Q: What is the target?

A: NapD, a gammaproteobacterial chaperone for periplasmic nitrate reductase. The site lies mainly on its beta strands, where hydrophobic side chains sit beside acidic ones.

Q: Here is the NapD sequence: MPKNEVHISSLIVHCQPEQLQTVTAQISDIDGAEVYGDSPEGKLIVVLETATHGFITDTIDVINNLPHVLNTVMVYHQIEPEEIYTEHTELEPNTGNQQSQVEGEV

And the starting antibody Fv: VH: EVQLVQSGAEVKKPGESLKISCKGSGYDSTYVFIAWVRQMPGKGLEWMGMIHLEESIYRYSPSFQGQVTISADKSITTAYLQWSSLKASDTAMYYCARERLGYGFAVDYWGQGTLVTVSS VL: DIVMTQTPLSSPVTLGQPASISCRSSQSLLNSRSKRRLSWLQQRPGQPPRLLIYKASNRFSGVPDRFSGSGAGTDFTLKISRVEAEDVGVYYCMQNLGSLFTFGGGTKVEIK

Predicted complex (target, then binder):
């Protein structure tokens, strides 16, 4: 049976500061990755949404092998129920998903 | 319980500087984004920008880039919003809010607001 | 910037009757994983905003089930099935796609 979960993680990517724009563009081309901020010192925050934990590690490996990337550290990870959405759906929200709304706020 | 407690109301004159604060408690504040939101009198909400509390990595709305400074002190779980020279048009309510990665970046907890009044 | 347009600007509603608030974005709010990056907020008079709905249709903890969200792509709706006195206030949609977030202009719900 397919998994009904998604992994949400954030990474700190350190790169050569003069290459921030280049590295941002390369990361933005990776499926499931979004760049959410940067600093002049060459740090990027990248948010990943992936189907499995293994895809997180695979994506980190891809980023680490990009030119001008010095290292990548995962700093946050949470598992969520995968939203069941199809186009043209007019169903009630959360039909069949009775997950607790509170999953440890820490 | 999760709380964001903002510094108190301010009455200022044009040209003065100001730094207001937003202190978090009741949750693990490591790797938390804090957003600042402006609400001018009688108007809607405007997202000003956000900061990653632990790393001080930030993003500004283009409308506010260069107009304010957003910063953080992770040792006391506090975010700041700062003006170097206030204008009368800065009169507004300013909220901080916690952005939740796990809820599609929804802002789930809000501070009580800091009313800033700038008048000659 | 993604522009968020709310209609109506004001929604006077008879107590106990439904209300419906629309939010349209200038571009699709699906991320690369097909997740809807839209939130609904409520601001009661004199209070800070609070979260009602996240990811277009998920009710936040403690939000009554008379609130529901729907929609996809660029068109989203918040419904209140039976308006109560405590529902008076201004409702905002907020897009959470990318790193530059924006709010709709707000819809005032009031009892007529």
């Amino acid at each position: 049976m397919p998994k009904n979960e998604v992994h949400i993680s954030s990474l700190i990517v350190h790169c050569q500061p003069e290459q921030l724009q280049t590295v941002t563009a390369q990361i933005s081309d990776i499926d499931g990755a979004e760049v959410y901020g940067d600093s002049p010192e060459g740090k990027l925050i990248v948010v990943l949404e992936t189907a499995t934990h293994g895809f997180i590690t695979d994506t980190i490996d891809v980023i680490n092998n990009l030119p001008h990337v010095l290292n990548t550290v995962m700093v946050y990870h949470q598992i969520e129920p995968e939203e069941i959405y199809t186009e043209h759906t007019e169903l009630e929200p959360n039909t069949g998903n009775q997950q607790s709304q509170v999953e440890g706020e820490v | 319980e999760v709380q964001l407690v903002q510094s108190g109301a301010e009455v200022k004159k044009p040209g003065e500087s100001l730094k207001i604060s937003c202190k978090g408690s009741g949750y693990d504040s490591t790797y938390v984004f804090i957003a600042w939101v402006r609400q001018m009198p009688g108007k809607g909400l405007e997202w000003m920008g956000m900061i990653h509390l632990e790393e001080s990595i930030y993003r500004y709305s283009p409308s506010f880039q260069g107009q304010v400074t957003i910063s953080a002190d992770k040792s006391i779980t506090t975010a700041y919003l700062q003006w170097s020279s206030l204008k009368a048009s800065d009169t507004a309510m300013y909220y901080c809010a916690r952005e939740r990665l796990g809820y599609g970046f929804a802002v789930d907890y809000w501070g009580q607001g800091t009313l800033v009044t700038v008048s000659s | 910037d993604i522009v968020m347009t709310q209609t109506p600007l004001s929604s006077p509603v008879t107590l106990g009757q439904p209300a419906s608030i629309s939010c349209r974005s200038s571009q699709s709010l699906l991320n690369s994983r097909s997740k809807r990056r839209l939130s609904w907020l409520q601001q009661r008079p004199g209070q800070p905003p609070r979260l009602l709905i996240y990811k277009a249709s998920n009710r936040f903890s403690g939000v009554p089930d008379r609130f529901s969200g729907s929609g996809a792509g660029t068109d989203f709706t918040l419904k209140i099935s039976r308006v109560e006195a405590e529902d008076v206030g201004v409702y905002y949609c907020m897009q959470n796609l990318g790193s530059l977030f924006t709010f709709g202009g707000g819809t005032k719900v009031e009892i007529k």

How should I read the comparisons?

A: Structures and binding changes alike are computed, and none is confirmed by measurement. HC and LC mark the binder's heavy and light chains; residues with neither label are NapD's. Numbering runs sequentially along each chain, not by an antibody scheme.

Q: LC Arg36 in CDR-L1 forms a salt bridge with NapD Glu83 and rests against Tyr85. Is the binder worse after LC Arg36Tyr?

A: No, it is predicted to bind about the same, so the start remains the working design. The pose shifts and the tyrosine finds no lasting partner, suggesting those contacts are dispensable.

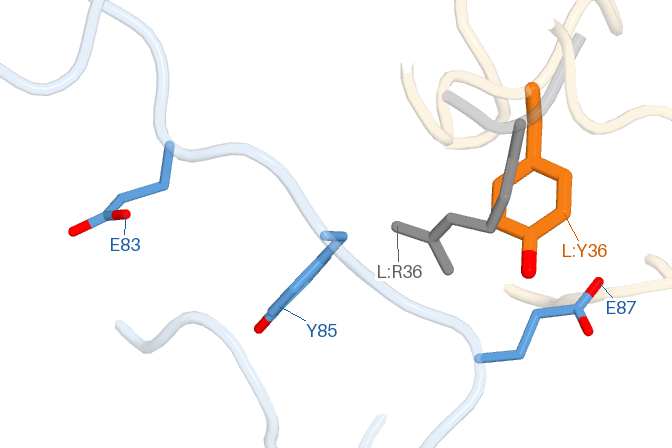
LC Arg36Tyr near NapD Glu83, Tyr85 and Glu87, with the old side chain gray, the new one orange and target residues blue. In every panel, a dashed line is a polar contact in that particular model; some don't hold up in repeat predictions, and the text doesn't count them.

Q: HC Tyr31 in CDR-H1 touches Val75, and LC Ser99 in CDR-L3 touches Tyr36. Is HC Tyr31Gly/LC Ser99Gly tolerated without loss of affinity?

A: Yes, and predicted affinity even improves greatly, making this the working design. Both glycines only graze NapD, but HC Arg59 now meets Tyr36 and LC Arg33 pairs with Asp31. Removing side chains may let neighbors settle closer, though this candidate cannot separate the two substitutions.

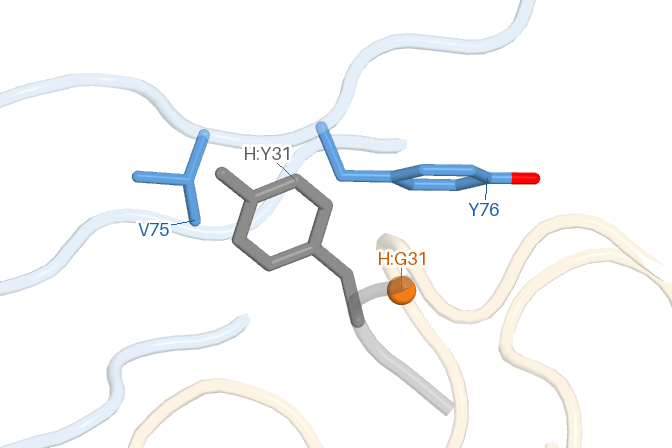
HC Tyr31Gly beside NapD Val75 and Tyr76.

Q: HC Arg59 in CDR-H2 hydrogen-bonds to the Val35 backbone and lies against Tyr36 and Gly37. Is HC Arg59Asn going to bind worse?

A: Yes, far worse in the prediction, and it is dropped. Asparagine hardly reaches Tyr36 or Gly37, and the pose moves. It is probably too short for the backbone bond and offers little packing in exchange.

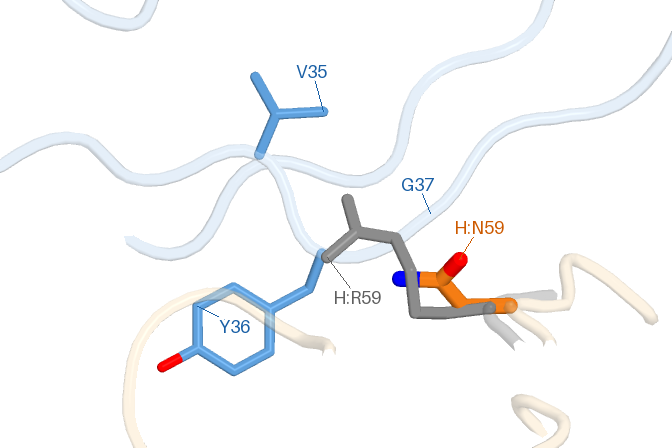
HC Arg59Asn with NapD Val35, Tyr36 and Gly37.

Q: LC Leu97 in CDR-L3 just brushes Glu34 and Tyr36. Would LC Leu97Thr bind less well than the working design?

A: No, it is expected to bind better, and it is carried forward. Threonine itself only skims Glu34, but in the shifted pose HC Glu99 hydrogen-bonds to Tyr36 and HC Phe105 reaches Ile8, while some CDR-L1 polar contacts go. The benefit appears indirect.

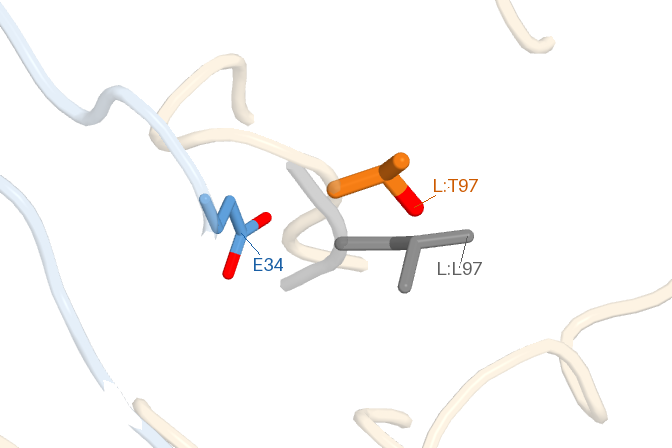
LC Leu97Thr near NapD Glu34, with the old binder laid onto the new pose.

Q: LC Arg36 touches Tyr85, LC Arg37 forms salt bridges with Glu34 and Glu49, and LC Arg59 in CDR-L2 has no stable contact. Is binding enhanced by LC Arg36Asn/Arg37His/Arg59Ser?

A: No, predicted binding is diminished, so the working design stands. Histidine scarcely reaches Glu49, and the other two hold nothing. Losing the salt bridges to this acidic patch is a plausible cause, though it is not isolated.

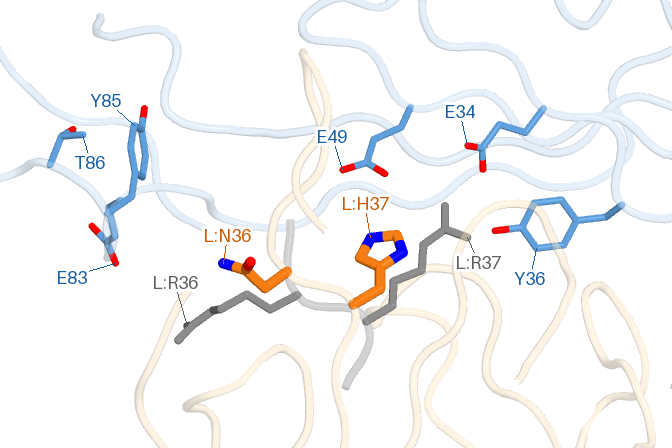
LC Arg36Asn/Arg37His with NapD Glu34, Glu49, Glu83 and Tyr85.

Q: HC Leu101 in CDR-H3 sits against Val47 and Tyr76, LC Arg33 leans on Glu49, and LC Arg59 is free of the target. What is the expected outcome of HC Leu101Tyr/LC Arg33Ser/LC Arg59Lys?

A: Probably diminished binding, so it is set aside. Tyrosine adds a contact with Ser10 and serine bonds to the Glu49 backbone, but HC Phe33 leaves Tyr36 and HC Ile57 leaves Ile12. The shifted pose may cost more than the local gains repay.

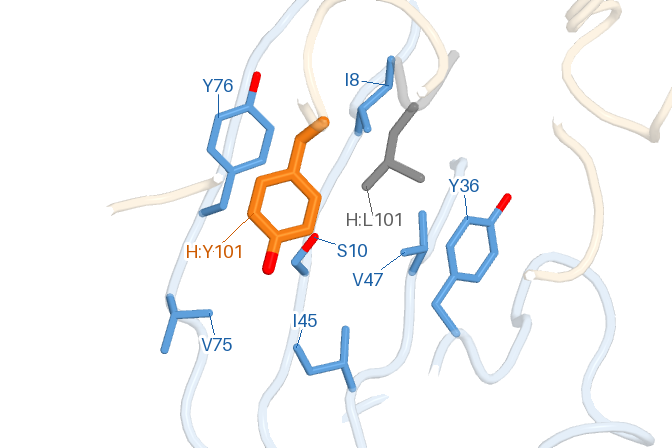
HC Leu101Tyr among NapD Ser10, Val47 and Tyr76.

Q: LC Asn58 in CDR-L2 grazes Glu83, while LC Gly99 grazes Glu34 and Tyr36. Is this a worse binder after LC Asn58Tyr/Gly99Phe?

A: Yes, it is modelled to bind worse and is not kept. Tyrosine lies against Glu83, and phenylalanine against Glu34, Tyr36 and Val47. However, HC Arg59 loses its backbone bond and HC Phe105 loses Ile8, so the added bulk may displace the heavy chain.

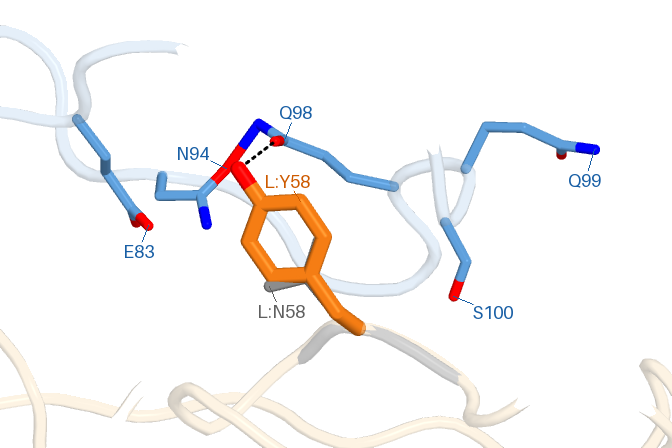
LC Asn58Tyr near NapD Glu83, Asn94 and Gln98, with the old binder overlaid on the new pose.

Q: HC Glu99 in CDR-H3 both touches and hydrogen-bonds to Tyr36. Is HC Glu99Arg tolerated?

A: Yes, with computed affinity about unchanged, and the working design stays. Arginine keeps the packing without the hydrogen bond. Apparently neither that bond nor the negative charge is essential.

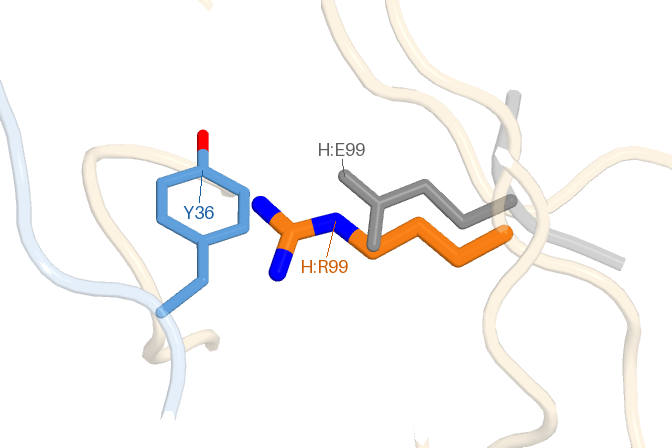
HC Glu99Arg beside NapD Tyr36.

Q: HC Tyr58 in CDR-H2 bonds backbone to backbone with Asp38 and rests on Pro40. LC Lys55 in CDR-L2 pairs with Glu80 and Glu83. Is HC Tyr58Lys/LC Lys55Tyr going to bind worse?

A: No, about equally by prediction, and it is not adopted. The new lysine makes little contact, while the new tyrosine packs against Glu80 and hydrogen-bonds to it. Gains elsewhere, including a salt bridge from LC Arg36 to Glu90, may offset the losses.

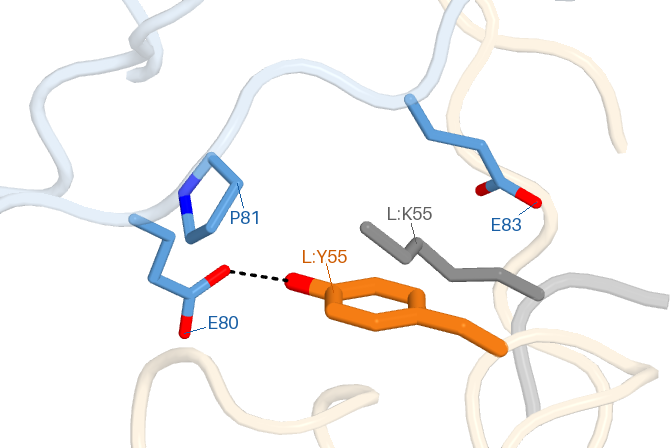
LC Lys55Tyr with NapD Glu80, Pro81 and Glu83.

Q: HC Ile57 nestles among Ile12, Gly37, Asp38, Lys43 and Ile45, next to HC Tyr58 on Asp38 and Pro40. HC Tyr103 in CDR-H3 touches Gln78 and bonds through its backbone to Glu80. Would HC Ile57Tyr/Tyr58Lys/Tyr103Leu bind less well?

A: Yes, it is predicted to bind far less well and is discarded. No reliable pose emerges, so contacts cannot explain the result. One guess is that tyrosine overfills the isoleucine's niche.

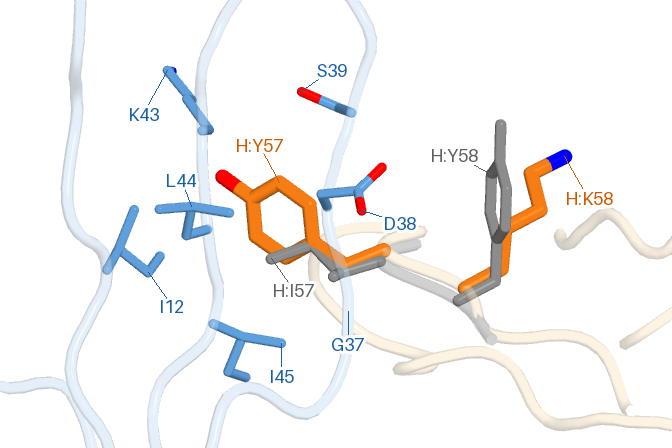
HC Ile57Tyr/Tyr58Lys with NapD Ile12, Asp38, Lys43 and Ile45.

Q: LC Gly99 makes only glancing contact with Glu34 and Tyr36. Is binding enhanced by restoring serine, with LC Gly99Ser alone?

A: No, modelled binding is diminished, so glycine stays. Serine touches Tyr36, but HC Glu99 loses that ring and HC Phe105 loses Ile8. Glycine's small size or backbone freedom may help the heavy chain seat itself.

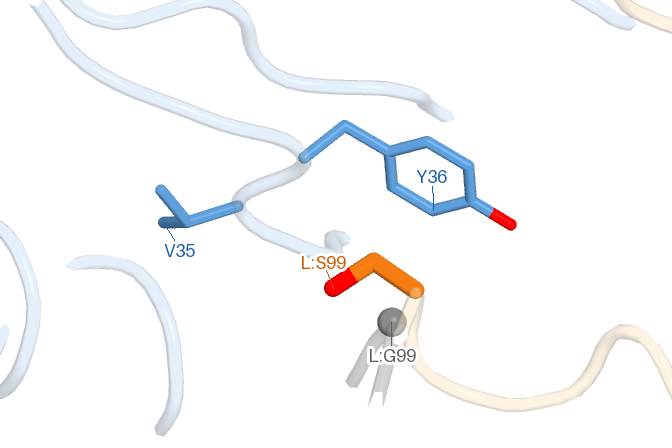
LC Gly99Ser beside NapD Val35 and Tyr36.

Q: HC Asp28 in CDR-H1 has no lasting contact, and HC Arg59 holds the stretch from Val35 to Gly37. What should I expect from HC Asp28Thr/Arg59Lys?

A: Probably unchanged binding, according to the prediction, so neither is retained. Threonine stays off the target. Lysine preserves the Val35 backbone bond and Tyr36 packing, presumably because it too is a long hydrogen-bond donor.

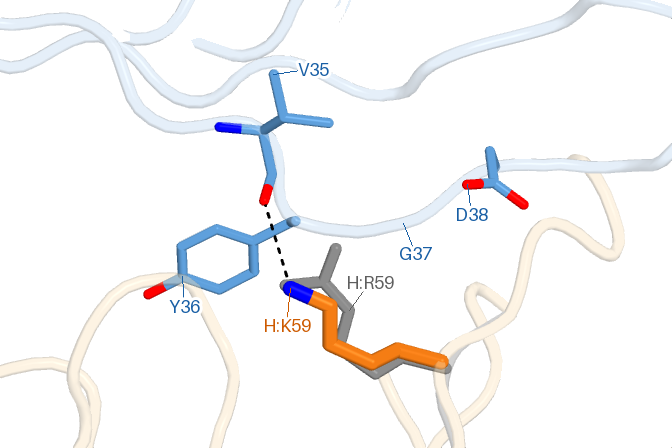
HC Arg59Lys along NapD Val35, Tyr36, Gly37 and Asp38.

Q: HC Glu99 hydrogen-bonds to Tyr36, LC Ser34 in CDR-L1 to Glu49, and LC Ala56 in CDR-L2 has no regular partner. Is the binder worse after HC Glu99Phe/LC Ser34Gly/LC Ala56Leu?

A: No, it is predicted to bind better and becomes the working design. Phenylalanine lies against Tyr36, while glycine and leucine make no stable contact. LC Ser32 regains its bond to the Gly32 backbone, and LC Arg37 its bond to Tyr36. An aromatic neighbor may suit Tyr36, but any of the three substitutions could contribute.

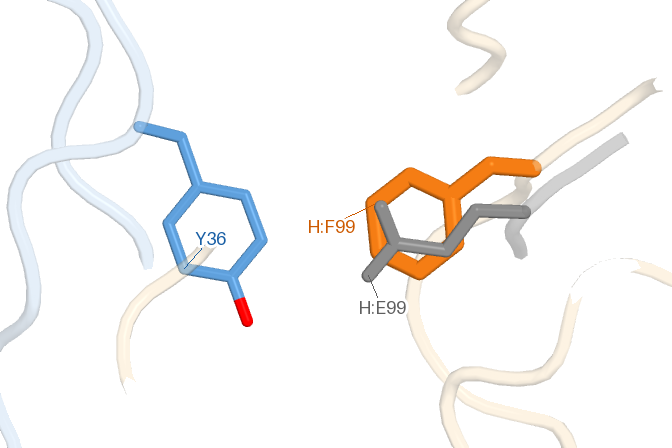
HC Glu99Phe beside NapD Tyr36.

Q: LC Ser32 has that Gly32 bond, and LC Arg33 touches Val6 and forms salt bridges with Glu49 and Glu82. Is LC Ser32Gln/Arg33Tyr tolerated without loss of affinity?

A: Yes, predicted affinity is essentially unchanged, and the working design stands. Glutamine keeps the Gly32 bond and reaches Asp31. Tyrosine bonds to the Glu49 backbone and covers Glu49 and Thr50, which may compensate for the salt bridges.

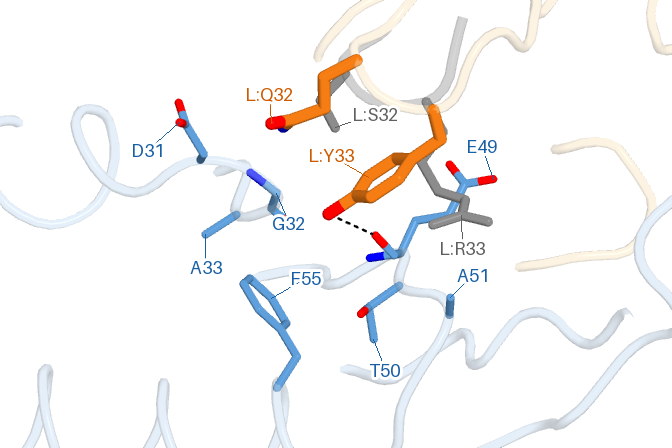
LC Ser32Gln/Arg33Tyr with NapD Asp31, Gly32, Glu49 and Thr50.

Q: HC Arg59 engages Val35 and Tyr36, LC Asn58 now brushes Gln101 and Val102, and LC Gly99 skims Tyr36. Does HC Arg59Val/LC Asn58Thr/LC Gly99Trp enhance binding?

A: No, computed binding is essentially unaltered, and the candidate is left behind. Valine makes faint contact and threonine none that lasts, while tryptophan rests on Tyr36 and bonds through its backbone to Glu34. Gains may balance losses, so neither HC Arg59 nor LC Gly99 seems required in every setting.

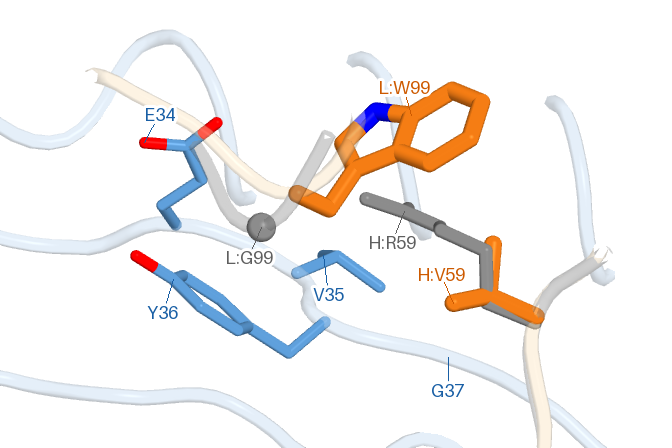
HC Arg59Val/LC Gly99Trp around NapD Glu34, Val35, Tyr36 and Gly37.

Q: HC Tyr58 contacts Asp38 and Pro40, and HC Arg59 contacts Val35 and Tyr36. What is the expected outcome of HC Tyr58Asp/Arg59Trp?

A: Probably unchanged binding, so nothing is carried forward. Aspartate hardly meets Asp38, but tryptophan spreads over Tyr36 and Gly37. Its broad ring may make up for the lost hydrogen bonds in a way asparagine cannot.

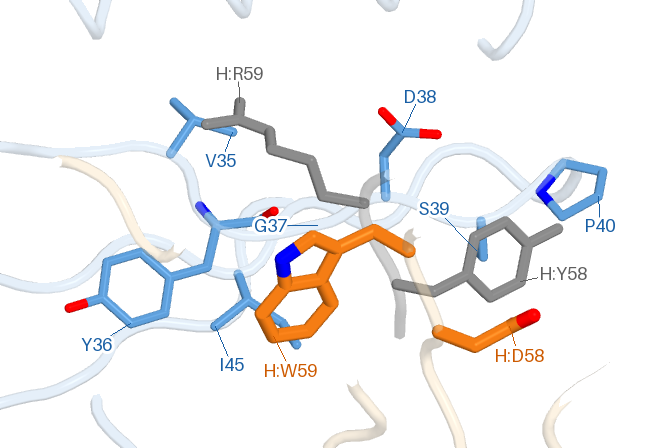
HC Tyr58Asp/Arg59Trp with NapD Tyr36, Gly37, Asp38 and Pro40.

Q: HC Phe33 in CDR-H1 presses against Tyr36 and Ile45. Does HC Phe33Met make a worse binder?

A: Yes, it is predicted to bind worse, so phenylalanine stays. Methionine only grazes Tyr36 and misses Ile45, and HC Leu101 loses Tyr76. A flexible chain probably fills this space less well than a flat ring.

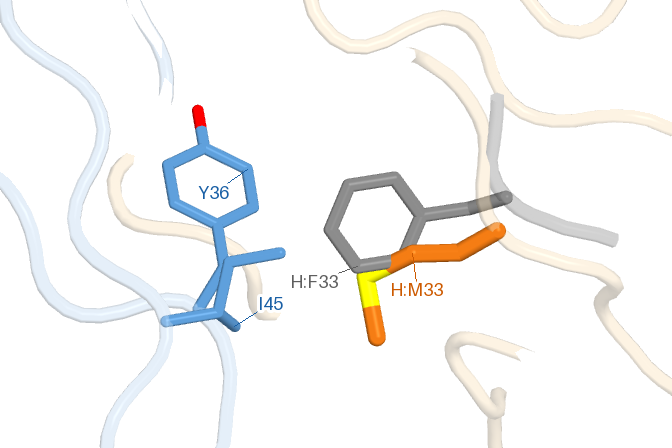
HC Phe33Met with NapD Tyr36 and Ile45.

Q: HC Leu101 touches Tyr36, Val47 and Tyr76, HC Tyr103 hydrogen-bonds to Gln78 and Glu80, and LC Arg36 now has no stable partner. Is HC Leu101Ile/HC Tyr103Glu/LC Arg36Ser tolerated?

A: Yes, with modelled affinity about the same, so the working design holds. Isoleucine keeps Val47 and Tyr76 and adds a backbone bond to the latter, while serine stays unengaged. Glutamate keeps both hydrogen bonds, which may explain why its like charge near Glu80 is tolerated.

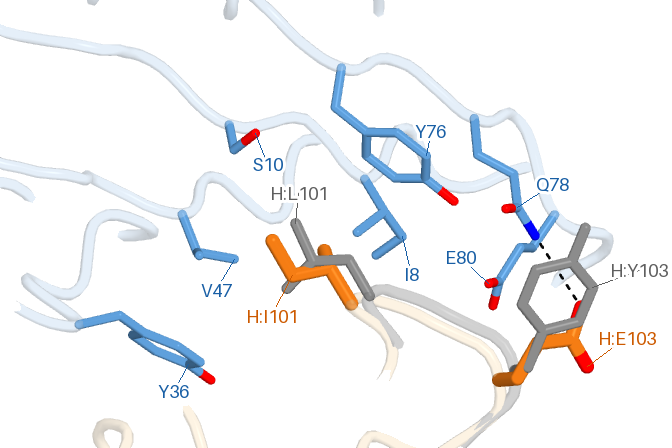
HC Leu101Ile/Tyr103Glu with NapD Val47, Tyr76, Gln78 and Glu80.

Q: Which design ranks best overall?

A: The one carrying HC Tyr31Gly/Glu99Phe and LC Ser34Gly/Ala56Leu/Leu97Thr/Ser99Gly. It is predicted to bind far better than the start, with a confidently modelled interface.

Its sequence is: VH: EVQLVQSGAEVKKPGESLKISCKGSGYDSTGVFIAWVRQMPGKGLEWMGMIHLEESIYRYSPSFQGQVTISADKSITTAYLQWSSLKASDTAMYYCARFRLGYGFAVDYWGQGTLVTVSS VL: DIVMTQTPLSSPVTLGQPASISCRSSQSLLNSRGKRRLSWLQQRPGQPPRLLIYKLSNRFSGVPDRFSGSGAGTDFTLKISRVEAEDVGVYYCMQNTGGLFTFGGGTKVEIK

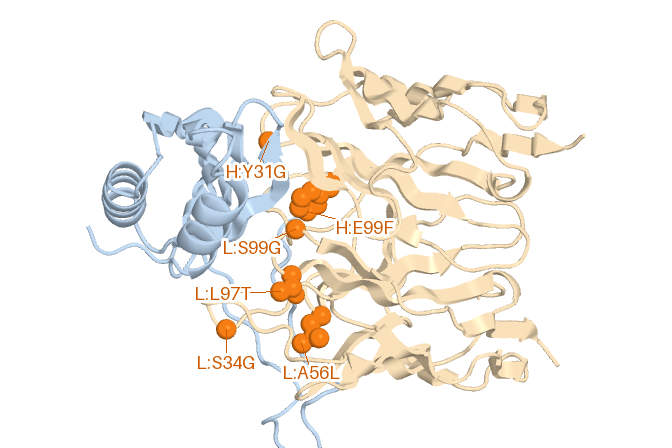
The whole final complex, with NapD pale blue, the binder pale orange and side chains that differ from the start as orange spheres.

Q: What does NapD want from a binder?

A: The predictions favor aromatic and hydrophobic side chains around NapD Tyr36, Ile45 and Val47, supplied by HC Phe33, HC Met50, HC Phe99 and HC Phe105. Branched aliphatic residues appear to suit HC 57, against Ile12 and Ile45, and HC 101, against Val47 and Tyr76. At HC 59 they favor a long donor for the Val35 backbone, though nonpolar replacements pass in combination. They also favor LC Arg37 pairing with Glu34 and Glu49, and threonine at LC 97 with glycine at LC 99, both of which seem to help other residues make contact.

They argue against asparagine at HC 59, methionine at HC 33 and serine at LC 99. Less certainly, since other substitutions accompany them, they disfavor histidine at LC 37, phenylalanine at LC 99 and tyrosine at HC 57 or HC 101. An added contact seems to be worth little if it unsettles the heavy chain's packing on the strands.